The target was a cupin domain-containing protein from Spirochaetota: MIKKKNEMVTSVREKMRGGNGSVLATSLMDEGTIAHCRLFSELKLEKGCSIGQHDHVNETEYYLITGGQGIVTEADGEKTVSAGDLVITGGGASHAIRNEGDEPLTFIALIILD

The starting antibody Fv, numbered sequentially along each chain: VH: EVQLVQSGAEVKKPGSSVKVSCKASGGISRSLDDSWVRQAPGQGLEWMGGIDYLFGTTNYAQKFQGRVTITADESTSTAYMELSSLRSEDTAVYYCARRYYLPDEAPSWGQGTLVTVSS VL: NFMLTQPHSVSESPGKTVTISCTRSSGNIGKSKVYWYQQRPGSAPTTVIYRNDKRSSGVPDRFSGSIDSSSNSASLTISGLKTEDEADYYCQSSDNNLGLVVFGGGTKLTVL

Predicted complex (target, then binder):
Amino acid sequence: MIKKKNEMVTSVREKMRGGNGSVLATSLMDEGTIAHCRLFSELKLEKGCSIGQHDHVNETEYYLITGGQGIVTEADGEKTVSAGDLVITGGGASHAIRNEGDEPLTFIALIILD
Amino acid sequence: EVQLVQSGAEVKKPGSSVKVSCKASGGISRSLDDSWVRQAPGQGLEWMGGIDYLFGTTNYAQKFQGRVTITADESTSTAYMELSSLRSEDTAVYYCARRYYLPDEAPSWGQGTLVTVSS
Amino acid sequence: NFMLTQPHSVSESPGKTVTISCTRSSGNIGKSKVYWYQQRPGSAPTTVIYRNDKRSSGVPDRFSGSIDSSSNSASLTISGLKTEDEADYYCQSSDNNLGLVVFGGGTKLTVL
């Protein structure tokens, strides 16, 4: 089976998790179609956009960075991420991510339930 | 099964505000979103707004923008809807509806909260 | 925004089949999920069909939902009609780009 890009739905999410600006969310698979998976989407943040600080309880979120640079805020501080990097947040830990760069920040977001 | 229990009926004066709560009882299911829907006497269902727990955003129908505030306390599985500047036309039964992320769980509806706006 | 149009009322005899339509005025109905709610007089709505074609727990298999992309519509079909099916029925869909929810105007089903 191949799901074509034109079958995927993109939505704009303003102030996601209390962040700044907009996040473009492209649903790669419909919600509830993958066992134990709460989110499988491509997220895109233009310059100045962010996802606000939030935690993940009884689940783990993975960000696989596919383009641009981001700044991830974890409990112990800020860290720069770039294409190929994997951000892993679970077990009650929290994170935020923002784009202060000139290029779009893109990543695959995957949430797996415990 | 999860049941949504709403706060009790209220009688309000024009110009005041009302805040209705919606809390899950029984089993705990992870919520995808909550919607607030009202039904005036003899009328159909009207969506007012909702809160999305996956993306942490709220959206409001244009008709209610500026008068409605939807919030939630995820630790208690409770959602709230506050409607301000009440008028007689706001007399209705107010429902919460909760969607769940699991594909085999149908949305739940609360029992409804009658709000009567009278002088 | 878009609208969902339902017939105001439908009626049919016990044992027969009825189909309630829900037509979307703009955008592709297949790009979002359609829900069907049943509301009996004096009661809160209950979900009978969710995510286009899935029956809620306890809903008889004579209730079914379908999508027709060519007519940009959804349908609720109730076969083997019983007097207890007499209710108002609402369809619901969403605008994924704006995060908005839309209800149809409702259909009163009478079982004669």

All structures and outcomes were computed rather than measured, with the effect of each sequence change inferred from a predicted interface.

The first design, VH L54->I with VL N96->L, was predicted to perform better against the target than the starting Fv. VH I54 kept the backbone hydrogen bond to target R17 and the packing against target R38 and L39. VL L96 lay against target V9 as the asparagine had, and leucine may have suited that nonpolar neighbour better, though neither replacement was tested alone. Both were carried forward.

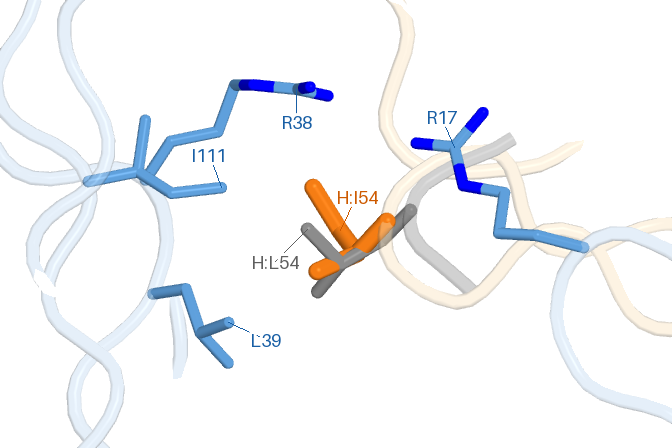
VH L54->I, with the old side chain in gray, the new one in orange, and target R17, R38, L39 and I111 in blue. Throughout, dashed lines are the polar contacts of just the one model drawn; only those that persist from model to model count as bonds in the text.

After VH Y53->E and VL R51->E, the binder showed a loss in predicted affinity relative to the best design so far. VH E53 preserved the backbone hydrogen bond to target R17. VL E51, however, gave up the arginine's salt bridge, hydrogen bond and packing with target E31, plausibly because the two acids repelled each other. VL K31 and L96 also lost their contacts with target N6 and V9.

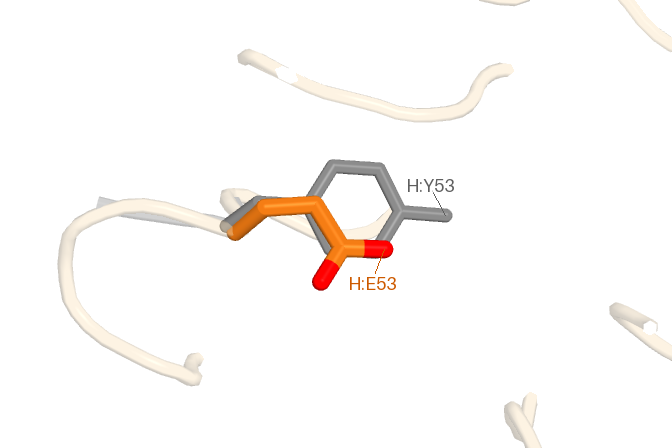
VH Y53->E, with no target residue near enough to be drawn.

According to the prediction, the design with VH T57->N and VL L96->V bound the target worse than the best design so far. VH N57 rested against target R13, which the threonine had only grazed, and VL V96 still reached target V9. These contacts did not explain the loss.

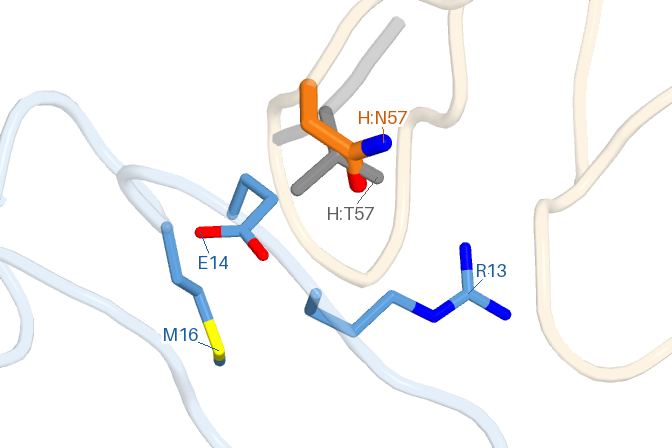
VH T57->N beside target R13, E14 and M16.

Carrying VH I54->M and VL K31->V, the binder formed a weaker modelled interaction than the best design so far. VH M54 held the backbone hydrogen bond to target R17 but no longer packed against target R38 and L39. VL V31, lacking lysine's amine, lost the hydrogen bond to the backbone of target N6. Either could have mattered, as could the loss of the salt bridge between VH R99 and target E31.

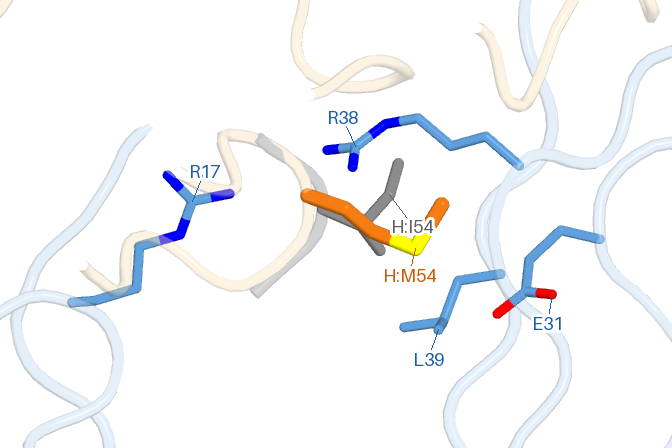
VH I54->M with target R17, E31, R38 and L39.

The design with VH R99->K and VH Y101->N was predicted to perform on par with the best design so far and was not kept. The lysine, although still positive, did not maintain the salt bridge to target E31. VH N101 traded the tyrosine's contact with target L113 for packing against target R38 and a hydrogen bond to its backbone, which may have compensated.

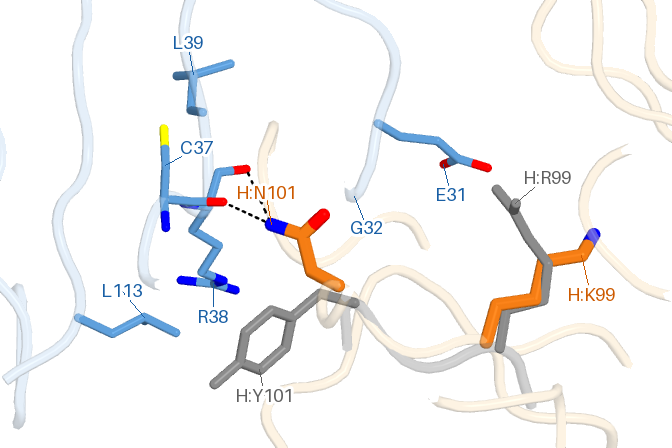
VH R99->K and Y101->N near target E31, G32, R38 and L113.

After VH F55->L and VL R51->F, computed affinity fell far below that of the best design so far. VH F55 had nestled among target R13, M16, A25 and L39, and the smaller leucine no longer reached A25. VL F51 lay against target E31 and G32 but could supply neither the arginine's salt bridge nor its hydrogen bond. Looser packing and lost charge pairing probably both contributed.

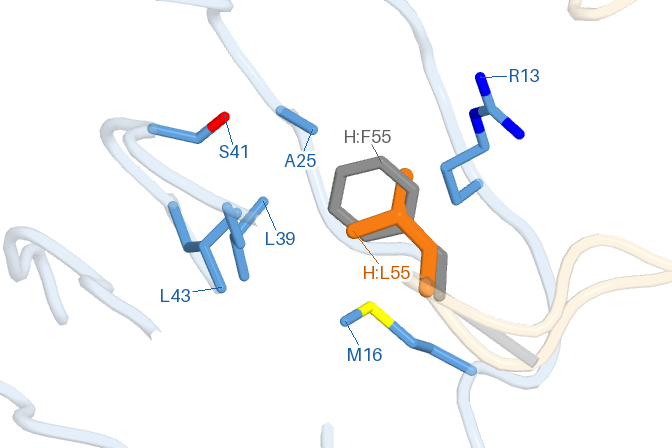
VH F55->L among target R13, M16, A25 and L39.

According to the prediction, the design with VH R99->K and VH Y101->W bound about as well as the best design so far, which stayed in place. The salt bridge to target E31 again disappeared. The tryptophan kept the tyrosine's contact with target L113 and spread over target E31, G32, C37 and R38, perhaps only offsetting that loss.

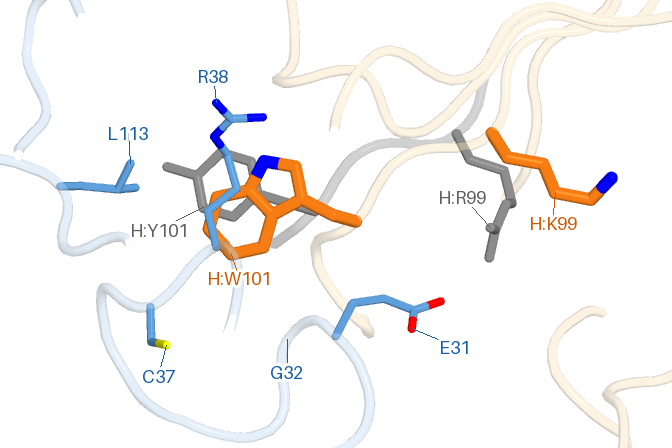
VH R99->K and Y101->W with target E31, G32, C37, R38 and L113.

Carrying VH T57->M and VH R99->Q, the binder had a far weaker predicted interaction than the best design so far. No reliable placement on the target emerged, so the new contacts were unknown. Glutamine lacked the charge that had paired VH R99 with target E31, but the lysine designs had lost that bridge without a net cost, suggesting that more was involved.

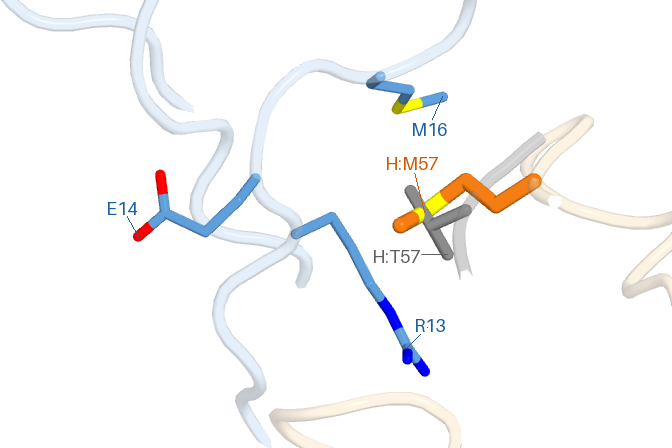
VH T57->M near target R13, E14 and M16.

The design with VH T57->M and VL K31->V was predicted to perform far worse than the best design so far. VH M57 made fuller contact with target R13 than threonine had, while VL V31 again lost the hydrogen bond to target N6. VH Y53 also lost its backbone bond to target R17, and VL L96 left target V9. Both designs containing VH M57 fell steeply, hinting that the long side chain fitted poorly.

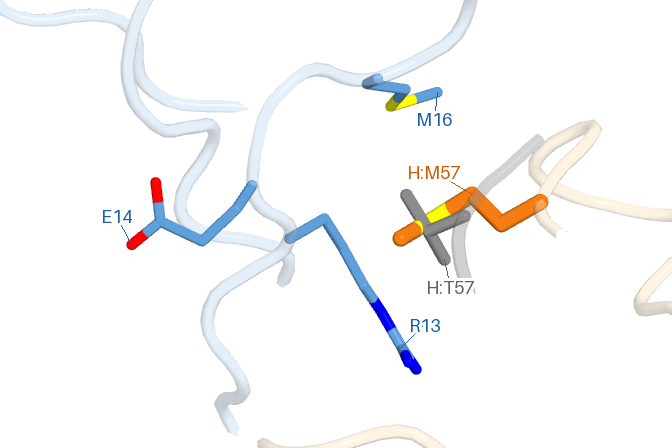
VH T57->M alongside target R13, E14 and M16.

After VH Y53->K and VH T57->V, the binder lost predicted affinity relative to the best design so far. Valine, like threonine, only brushed target R13, E14 and M16. VH K53 lost the backbone hydrogen bond to target R17 and brought a positive charge near target R17 and R38, probably an unfavorable setting. The salt bridge from VH R99 to target E31 went too.

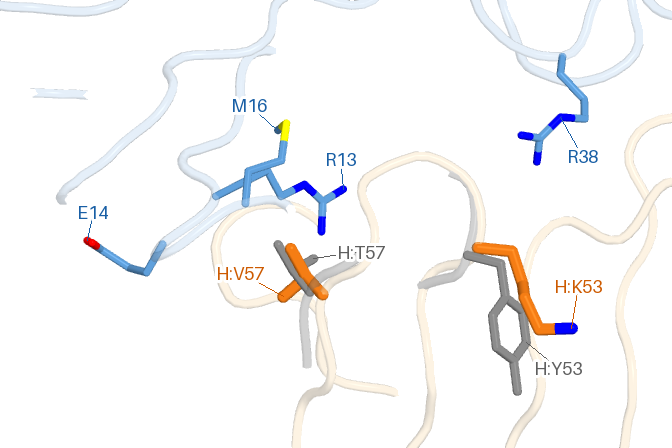
VH Y53->K and T57->V with target R13, E14, M16 and R38.

In the prediction, the design with VH F55->T and VH R99->G bound far worse than the best design so far. Its position was too uncertain to assign contacts. Removing both the ring that sat against target M16, A25 and L39 and the charge that paired with target E31 presumably left too little to anchor it.

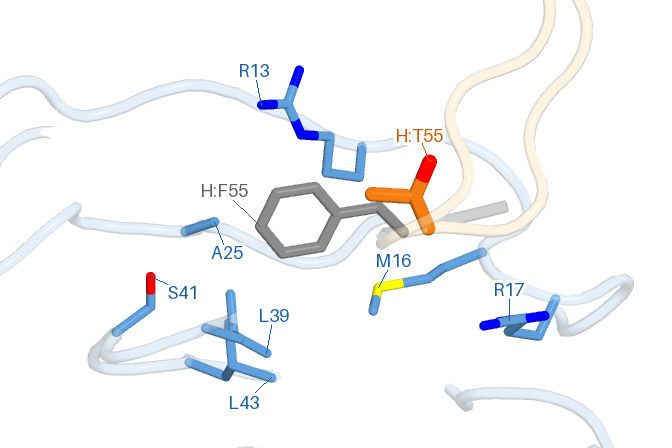
VH F55->T amid target R13, M16, R17, A25 and L39.

Carrying VH R30->Y and VH F55->D, the binder formed a much weaker modelled interaction than the best design so far. VH R30 had lain against target R38 and made a salt bridge to target E59, which tyrosine could not reproduce. Aspartate was likely a poor match for the largely nonpolar site of VH F55, although no dependable structure showed this.

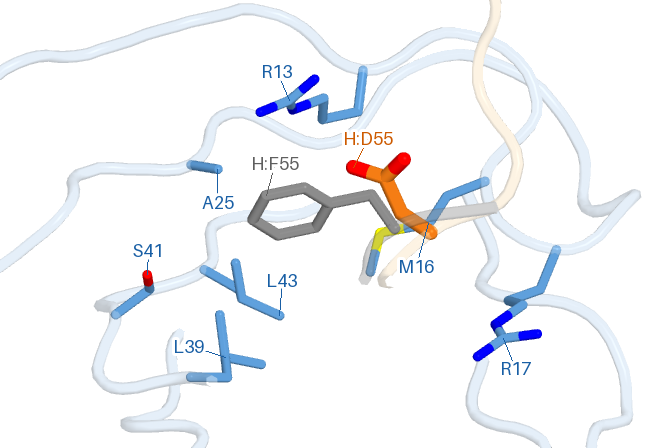
VH F55->D with target R13, M16, R17, A25 and L39.

The design with VH L32->K and VH G56->N was predicted to perform worse than the best design so far. VH K32 touched target E31 as leucine had, without gaining a salt bridge. VH N56 only skimmed target R17, while VH Y53 lost its bond to that residue and VH I54 its packing against target R38. Replacing the flexible glycine may have distorted CDR-H2.

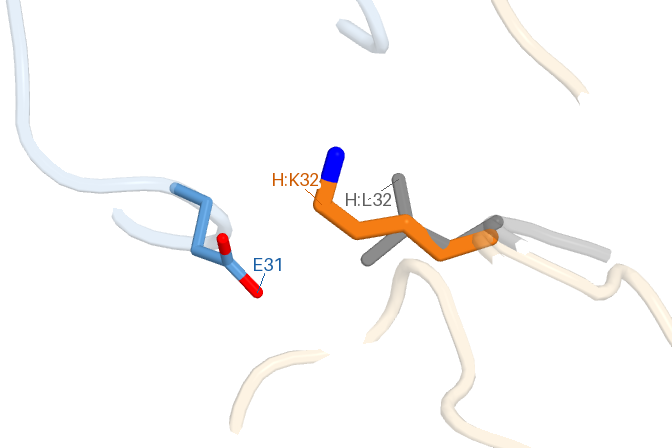
VH L32->K beside target E31.

After VH F55->W and VH T57->Y, the binder showed a large loss in computed affinity relative to the best design so far. It could not be placed with confidence. The two bulkier side chains may have crowded the surface around target R13 and M16, where phenylalanine had fitted and threonine had made only light contact.

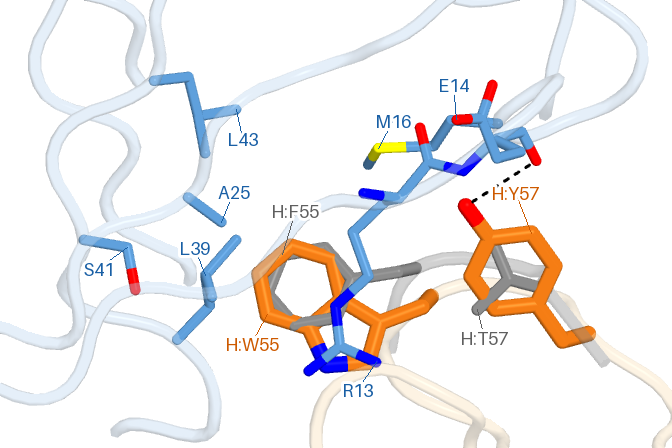
VH F55->W and T57->Y near target R13, E14, M16, A25 and L39.

According to the prediction, the design with VH L32->H and VL N97->Q bound better than the best design so far. VH H32 lost the leucine's steady contact with target E31, and VL Q97 grazed target V9 through V12 just as asparagine had, so neither site explained the gain. The effect may have been indirect, since VH R30 gained a backbone hydrogen bond to target R38, plus a salt bridge and hydrogen bond with target D55. Both replacements were carried forward.

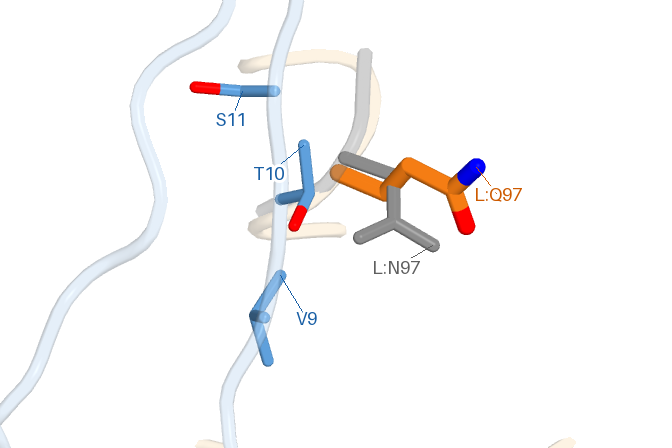
VL N97->Q alongside target V9, T10 and S11.

Carrying VH Y101->S and VL G99->V, the binder formed a stronger predicted interaction than the best design so far. The serine gave up the tyrosine's packing against target E31 and its backbone bond with target G32, while valine reached target R13 where glycine had made no lasting contact. VH H32 gained a hydrogen bond to target E31 and VH G56 a backbone bond to target R17, though VH R30 lost its recently gained bonds. The added contacts may have outweighed the lost ones, and both replacements were kept.

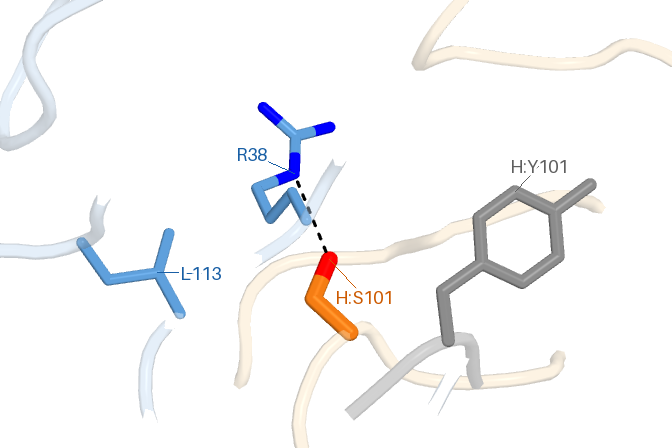
VH Y101->S near target R38 and L113, with the old binder laid onto the new pose.

The best design overall combined VH L32->H, L54->I and Y101->S with VL N96->L, N97->Q and G99->V. It was predicted to bind far better than the start, with a confidently modelled interface.

Its sequence: VH: EVQLVQSGAEVKKPGSSVKVSCKASGGISRSHDDSWVRQAPGQGLEWMGGIDYIFGTTNYAQKFQGRVTITADESTSTAYMELSSLRSEDTAVYYCARRYSLPDEAPSWGQGTLVTVSS VL: NFMLTQPHSVSESPGKTVTISCTRSSGNIGKSKVYWYQQRPGSAPTTVIYRNDKRSSGVPDRFSGSIDSSSNSASLTISGLKTEDEADYYCQSSDLQLVLVVFGGGTKLTVL

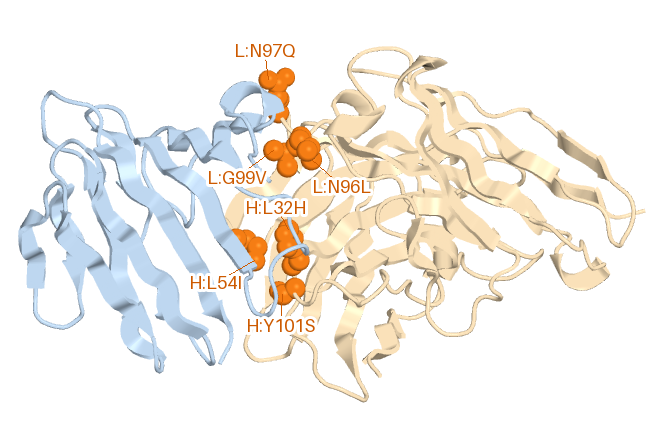
The final complex, with the target in pale blue, the binder in pale orange and the side chains that differ from the start as orange spheres.

The predictions favored an interface built on CDR-H2: phenylalanine at VH 55 against target R13, M16, A25 and L39, a branched nonpolar residue at VH 54 against target R38 and L39, and backbone hydrogen bonds from VH Y53, I54 and G56 to target R17. Complementary charges surrounded this core, pairing VH D52 with target R13, VH R30 with target E59, VH R99 with target E31 and VL K33 with target D30. VL K31 and R51 supplied hydrogen bonds to the target backbone at N6 and E31. The favored design also placed nonpolar side chains at VL 96 and 99, against target V9 and R13, and a hydrogen-bonding histidine at VH 32, while VH 101 needed no ring.

Because replacements came in pairs, individual blame remained uncertain. The predictions disfavored designs that replaced VH F55 or G56, put a long or bulky residue at VH 57, put a charge at VH 53, or removed the basic side chains at VL 31 and 51.